# Recognizing a mixed polar and nonpolar surface on a DUF6998 protein

A surface that mixes hydrocarbon with charge poses a problem for any binder: covering the nonpolar groups also strips water from nearby ions, which then need new partners. The target here, a bacterial DUF6998 domain-containing protein, presented such a surface to a three-helix minibinder of 70 residues. All structures and binding effects described here were predicted by models and are not experimental findings.

Target sequence: MLRTHVSTKNDNACRDGAATTNAPAAGEPSARHARAMELLRSAKALAQEYRAVTGKPLGITGEVAEYEAARLLGLELTVARQAGFDAIEQDGGDAPRRLQIKGRCLQNGSKKGQQLGSIDITKEWDAVLMVLLDENFDAREIYEAERGAVIAALAAPGSKARNERGSLAVSKVKAIGRIRWRR

Starting binder: SRAELIRRVRGRAKALIYVAVRQKAEASGDSSGMLEEAEELMAIVDEAIESMSEEELRELLRELERILSQ

Modelled complex:
Amino acid sequence: MLRTHVSTKNDNACRDGAATTNAPAAGEPSARHARAMELLRSAKALAQEYRAVTGKPLGITGEVAEYEAARLLGLELTVARQAGFDAIEQDGGDAPRRLQIKGRCLQNGSKKGQQLGSIDITKEWDAVLMVLLDENFDAREIYEAERGAVIAALAAPGSKARNERGSLAVSKVKAIGRIRWRR
Amino acid sequence: SRAELIRRVRGRAKALIYVAVRQKAEASGDSSGMLEEAEELMAIVDEAIESMSEEELRELLRELERILSQ
């Protein structure tokens, strides 16, 4: 129901209860706003407690990338710190695939030479997913690069992104991988 | 534009919610249902955002950016 255009533009007596008397009742926008704000306040408190306990910064880009990949590809996220991978993909009758997930935010305008975060090749994972997020943290593309291709790329000489700690450029992952999802 | 503000607010709320749900799961040692929980919480936010004025969206965006930059 579109009552909004009635109250705001024609209430020249405005101050009085006009704005307040036009305020929605329970179940109205103000009540929904209050519920959402309470939810976000609780989420903030939980995130801050984690940071205080662990001494670690929030991993915003990485966390969103993991959830976006899991939501879009049907993955099962893991919380096990020593697992060495971020998610499992069940592939019907095949053994589950263990995936590392790396996220990067794309900016308006080109960002050449963007690097992924470190990929630890000593851990037991089968592929890396690269999740490219727009400036609003929405996924735009997801690429997958198999373990063998990643290891070969990190061992290749001459790359500026070569591997200065297990890092690959976004463009390299596109080149050695394949698209899994795009908006 | 209002649509652009909504996208900015929604994305940052999503980021905060995902971080919080992950940390709750990590503290309990139970990751089952993390994705579903995050989606349920986002539905509450999405419903509220659809009825906010541009001024309310800008204020919420400012607060979310402050939280996420810390």
């Amino acid at each position: 129901m579109l009552r909004t255009h009635v109250s705001t533009k024609n209430d020249n007596a405005c101050r009085d209860g006009a704005a307040t008397t036009n305020a929605p009742a329970a179940g109205e926008p103000s009540a929904r706003h209050a519920r959402a704000m309470e939810l976000l306040r609780s989420a903030k408190a939980l995130a801050q407690e984690y940071r205080a306990v662990t001494g670690k910064p929030l991993g915003i880009t990485g966390e969103v990338a993991e959830y976006e990949a899991a939501r879009l590809l049907g993955l099962e996220l893991t919380v096990a710190r020593q697992a060495g991978f971020d998610a499992i993909e069940q592939d019907g009758g095949d053994a589950p695939r263990r995936l590392q997930i790396k996220g990067r935010c794309l900016q308006n305008g080109s960002k050449k030479g963007q690097q992924l975060g470190s990929i630890d090749i000593t851990k037991e994972w089968d592929a890396v997913l690269m999740v490219l997020l727009d400036e609003n943290f929405d996924a735009r593309e997801i690429y997958e690069a198999e373990r063998g291709a990643v290891i070969a790329a990190l061992a290749a000489p001459g790359s500026k992104a070569r591997n200065e700690r297990g890092s690959l450029a976004v463009s390299k992952v596109k080149a050695i991988g394949r698209i899994r999802w795009r908006r | 534009s209002r649509a652009e503000l909504i996208r900015r607010v929604r994305g940052r709320a999503k980021a905060l919610i995902y971080v919080a749900v992950r940390q709750k799961a990590e503290a309990s040692g139970d990751s089952s249902g993390m994705l579903e929980e995050a989606e349920e919480l986002m539905a509450i936010v999405d419903e509220a955002i659809e009825s906010m004025s541009e001024e309310e969206l800008r204020e919420l965006l400012r607060e979310l950016e402050r939280i996420l930059s810390q």

Each design was made from the best design so far and compared with it. All changes were in the binder.

## Helix 3 and the charged contacts

Changing glutamate 56 to tyrosine and arginine 66 to lysine left predicted binding about the same. Tyr56 lay against target Thr21 and His33, which the glutamate had only grazed in the latter case, and hydrogen-bonded to Asn22 and the Thr21 backbone. Position 66 no longer held a like charge near target Lys44. These apparent gains did not explain the level result, and the starting design was kept.

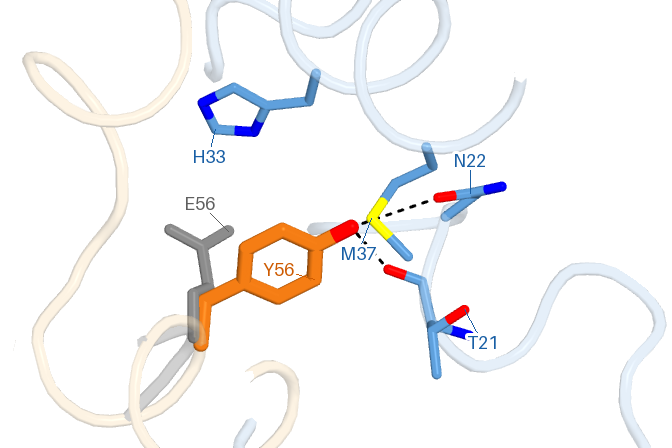
Glutamate 56 to tyrosine near target Thr21, Asn22 and His33, with the old side chain overlaid in gray, the new one orange and target residues blue. Only one of the repeated predictions is pictured each time, with dashes for its possible hydrogen bonds; the text goes by what most predictions agree on, which may be fewer bonds.

The design with alanine 25 to valine and leucine 60 to tyrosine underperformed in silico. Val25 met target Val79, and Tyr60 reached target His33 while keeping Met37. Contacts with target Arg35, Ile60 and Arg71 were lost elsewhere, suggesting that the added bulk disturbed the wider fit.

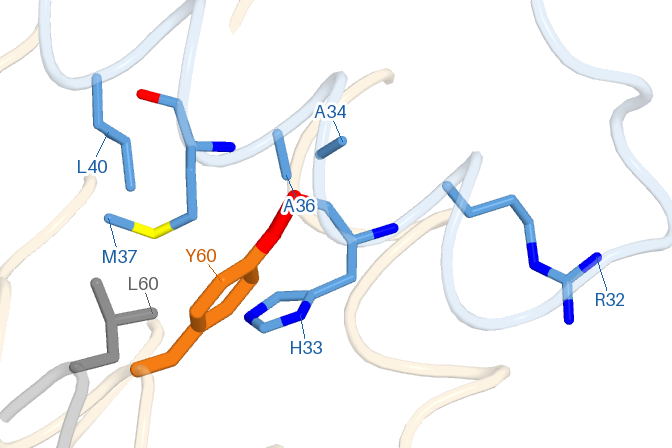
Leucine 60 to tyrosine beside target His33 and Met37.

Together, arginine 7 to isoleucine and lysine 14 to leucine were predicted to diminish binding greatly. Lys14 had formed salt bridges with target Glu68 and Asp138 and a hydrogen bond to the Phe137 backbone. Leucine merely rested on target Tyr67, while Ile7 met target Asn136. Depriving the carboxylates of their partner was the likelier cause.

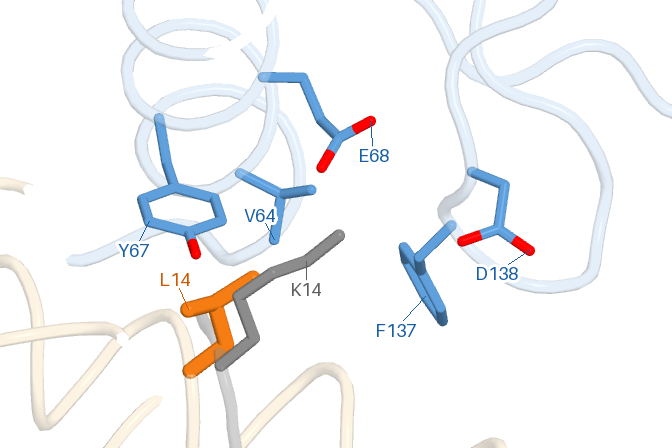
Lysine 14 to leucine among target Tyr67, Glu68, Phe137 and Asp138.

Changing glutamate 47 to lysine and glutamate 63 to alanine gave a design inferior by the score. Glu47 had lain against target Arg32, which the like-charged lysine scarcely reached, and Ala63 gave up a salt bridge to target Lys44. Either loss of charge complementarity could have mattered.

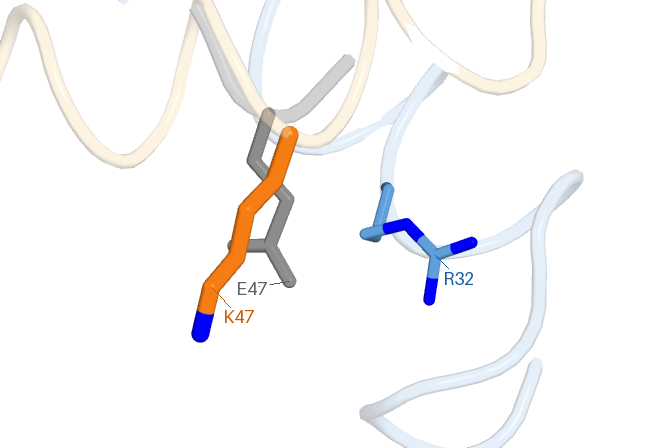
Glutamate 47 to lysine beside target Arg32.

The pairing of leucine 35 to valine with leucine 60 to alanine underperformed in silico. Val35 still touched target Arg71, but Ala60 nearly lost target Met37. New contacts with target Tyr67 apparently did not compensate for the shorter side chains.

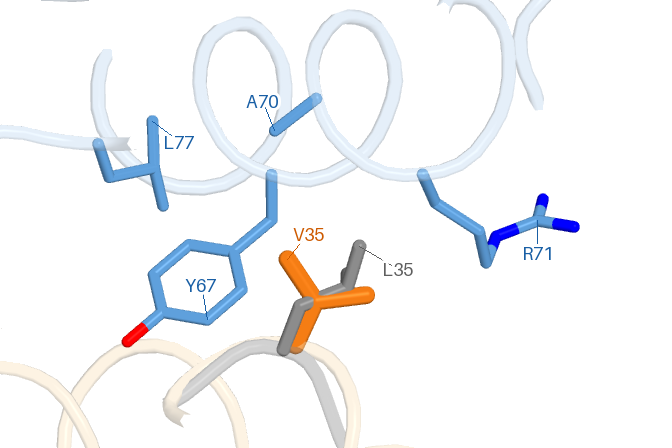
Leucine 35 to valine near target Tyr67, Ala70 and Arg71.

## The contact faces of helices 1 and 2

With arginine 12 to phenylalanine and methionine 34 to alanine, the design was far inferior by the score. Phe12 kept contact with target Phe137 but could not replace arginine's hydrogen bond to the target Glu135 backbone. Ala34 fell short of target Leu77 and Val79, which methionine had covered. Polar and nonpolar losses came together and could not be separated.

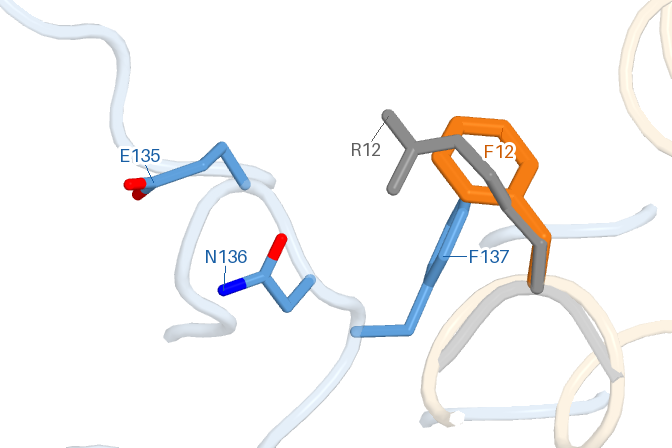
Arginine 12 to phenylalanine beside target Glu135, Asn136 and Phe137.

Changing lysine 14 to glutamate and glutamine 23 to arginine was predicted to diminish binding sharply. The binder could not be placed reliably, so its new contacts were unknown. Gln23 had rested on target Tyr50, while a carboxylate at position 14 would plausibly have repelled target Glu68 and Asp138.

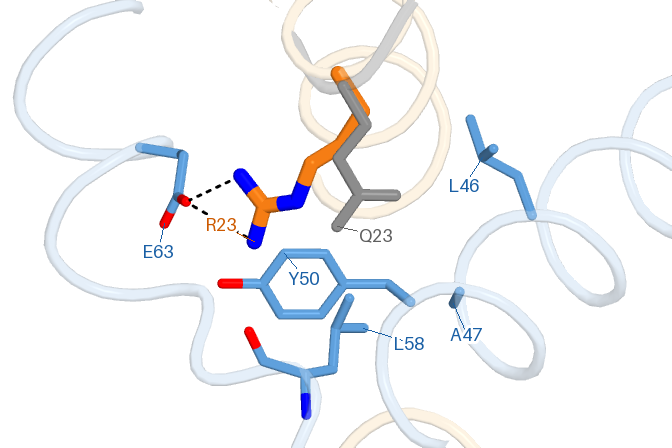
Glutamine 23 to arginine with target Leu46, Tyr50 and Glu63.

A design combining arginine 7 to threonine and arginine 12 to tyrosine underperformed by a wide margin in silico. Thr7 touched target Glu135 and hydrogen-bonded to Asn136. Tyr12 lay on target Ile60, abandoning arginine's contacts with Phe137 and the Glu135 backbone. Both aromatic replacements had lost that backbone hydrogen bond, suggesting that it mattered.

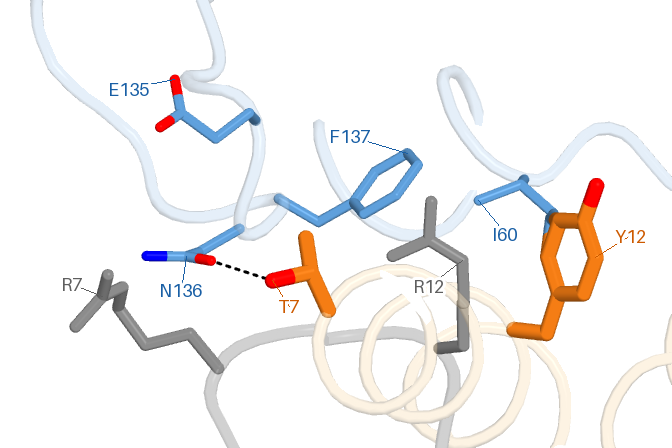
Arginine 12 to tyrosine and arginine 7 to threonine near target Ile60, Glu135, Asn136 and Phe137.

Changing glutamate 39 to arginine and isoleucine 44 to arginine proved inferior by the score. Glu39 had only brushed target Arg71, but Ile44 had fitted against target Arg35 and Leu39. Neither new arginine found a lasting partner, perhaps because both sites already lay near positive charge.

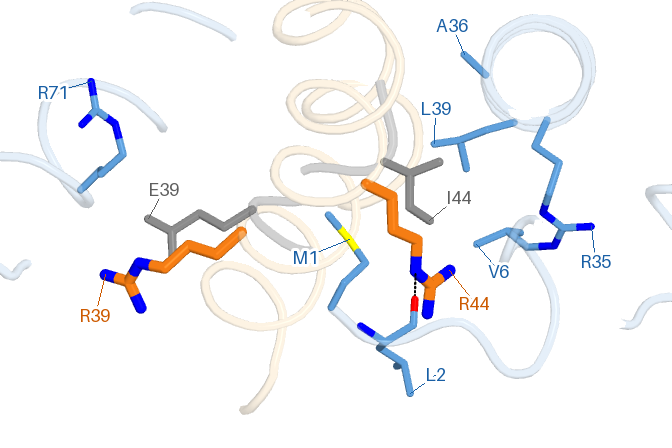
Isoleucine 44 to arginine and glutamate 39 to arginine with target Arg35, Leu39 and Arg71.

Arginine 22 to valine, made with glutamine 23 to tryptophan, was neutral by the score and was not kept. Val22 touched target Glu63 and Tyr67 but surrendered a salt bridge to Glu66 and hydrogen bonds to Tyr67 and Thr78. Trp23 covered target Leu46 as well as Tyr50, so nonpolar burial may have offset the polar losses.

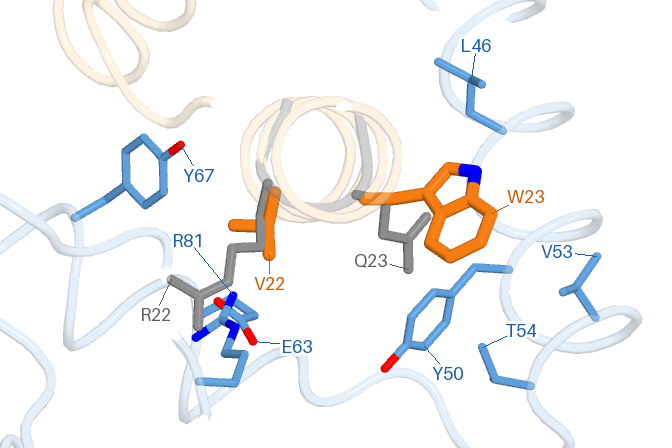
Arginine 22 to valine and glutamine 23 to tryptophan near target Leu46, Tyr50, Glu63 and Tyr67.

Isoleucine 44 to glutamine and leucine 60 to alanine were jointly predicted to diminish binding. Gln44 only skimmed target Arg35 and Leu39, and Ala60 again hardly reached target Met37. Both positions seemed to suit a sizeable aliphatic side chain.

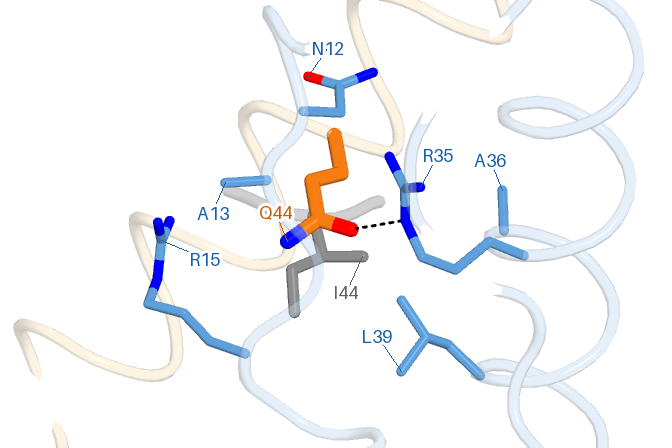
Isoleucine 44 to glutamine near target Asn12, Arg35 and Leu39.

The combination of arginine 12 to phenylalanine and leucine 35 to glutamate was far inferior by the score. No dependable pose emerged to explain why. The changes removed the hydrogen-bond donor to target Glu135 and the leucine that had leaned on target Arg71.

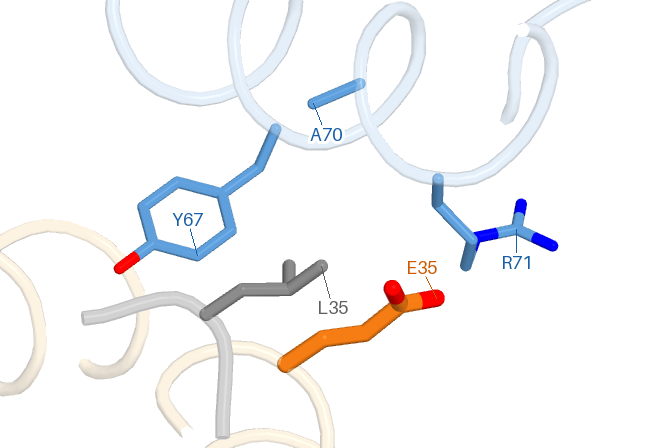
Leucine 35 to glutamate with target Tyr67, Ala70 and Arg71.

## The middle of helix 1 and the interface rim

Changing valine 19 to phenylalanine and serine 51 to glutamate was predicted to boost binding. Val19 had touched the charged target Glu63, whereas the ring reached target Leu46, Ala47, Tyr50 and Leu58, a natural setting for an aromatic group. Glu51 loosened serine's contact with target Pro29 and only grazed Arg32, making the ring the likelier contributor. Both changes were carried forward.

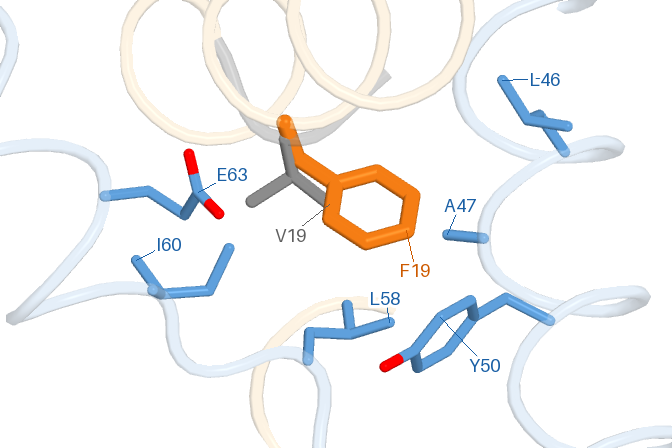
Valine 19 to phenylalanine among target Leu46, Ala47, Tyr50 and Leu58.

With phenylalanine 19 to leucine and glutamate 51 to arginine, the design greatly underperformed the best design so far in silico. Leu19 kept target Ala47 and Leu58 but lost Leu46 and Tyr50, and Arg51 brought a like charge against target Arg32. Incomplete filling and repulsion may both have contributed.

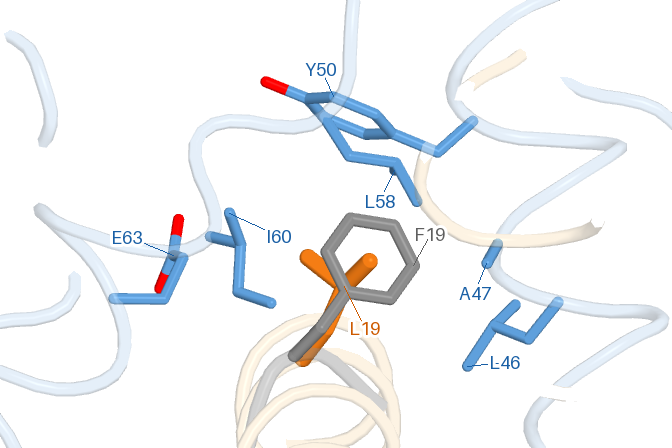
Phenylalanine 19 to leucine among target Leu46, Ala47, Tyr50 and Leu58.

Changing arginine 8 to tyrosine and glutamate 37 to glycine was inferior by the score. Arg8 had hardly met the target, whereas Tyr8 lay on target Glu135 and Asn136 and hydrogen-bonded to the former. Position 37 had no steady partner in either form. The contacts did not explain the result, though glycine may have destabilized helix 2.

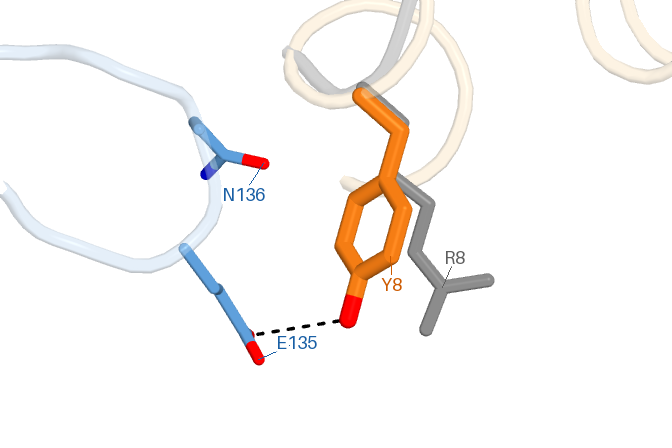
Arginine 8 to tyrosine beside target Glu135 and Asn136.

## Helix 1 and the C-terminal tail

The design with arginine 22 to lysine and leucine 68 to tyrosine outperformed the best design so far in silico. Lys22 retained the salt bridges to target Glu63 and Glu66 that arginine had made in that design, without its hydrogen bonds to Tyr67 and Thr78. Tyr68 extended the tail's contact from target Ile60 to Leu58 and Gly59. Neither change was tested alone, and both were carried forward.

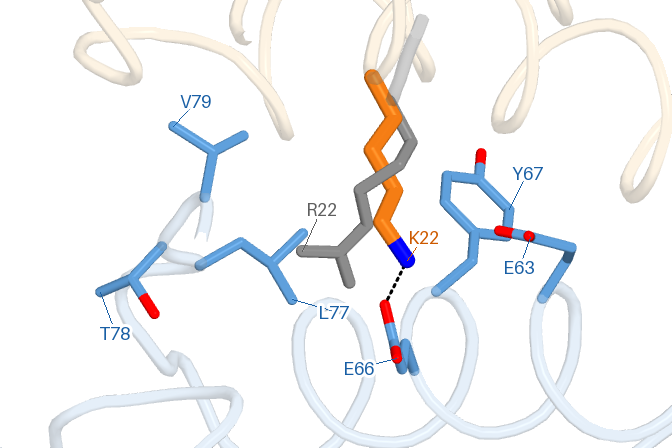
Arginine 22 to lysine near target Glu63, Glu66, Tyr67 and Thr78.

Changing isoleucine 17 to valine and tyrosine 68 to leucine gave a design superior by the score, and both changes were kept. Val17 left target Leu40 and only brushed Leu39, while Leu68 held target Leu58 and Ile60. The pose shifted, bringing binder Arg12 onto target Ile60 and binder Lys14 onto target Val64. Since local contact shrank, the benefit may have come from this reseating.

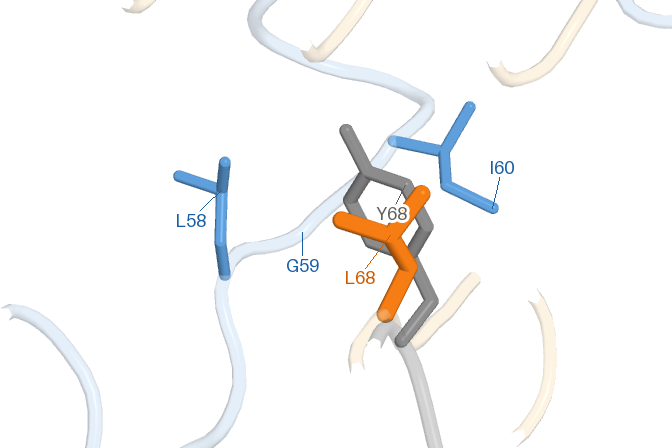
Tyrosine 68 to leucine beside target Leu58, Gly59 and Ile60.

## The whole interface

That design was the best overall, far superior to the start by the score, with a confidently predicted interface. It carried Val17, Phe19, Lys22 and Glu51, with the original Leu68 restored.

Final binder: SRAELIRRVRGRAKALVYFAVKQKAEASGDSSGMLEEAEELMAIVDEAIEEMSEEELRELLRELERILSQ

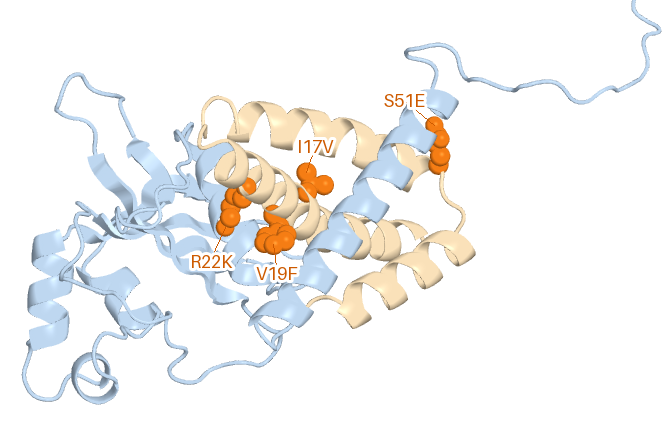
The final complex, with the target pale blue, the binder pale orange and side chains differing from the start as orange spheres.

Because changes came in pairs, individual preferences remained inferences. On helix 1, the predictions favored lysine at 14 for target Glu68 and Asp138, arginine at 12 beside target Phe137, and phenylalanine at 19 against target Leu46, Tyr50 and Leu58. Lysine at 22 suited target Glu63 and Glu66, although charge there did not appear indispensable. Around this core, they favored nonpolar side chains at binder positions 34, 35, 44 and 60, valine at 17 paired with leucine at 68, and glutamates facing target Arg32 and Lys44. They disfavored designs that removed the positive charge at 12 or 14, shrank the side chain at 19, trimmed the nonpolar contacts of helices 2 and 3, put glycine within helix 2, or placed new cations beside the target's arginines.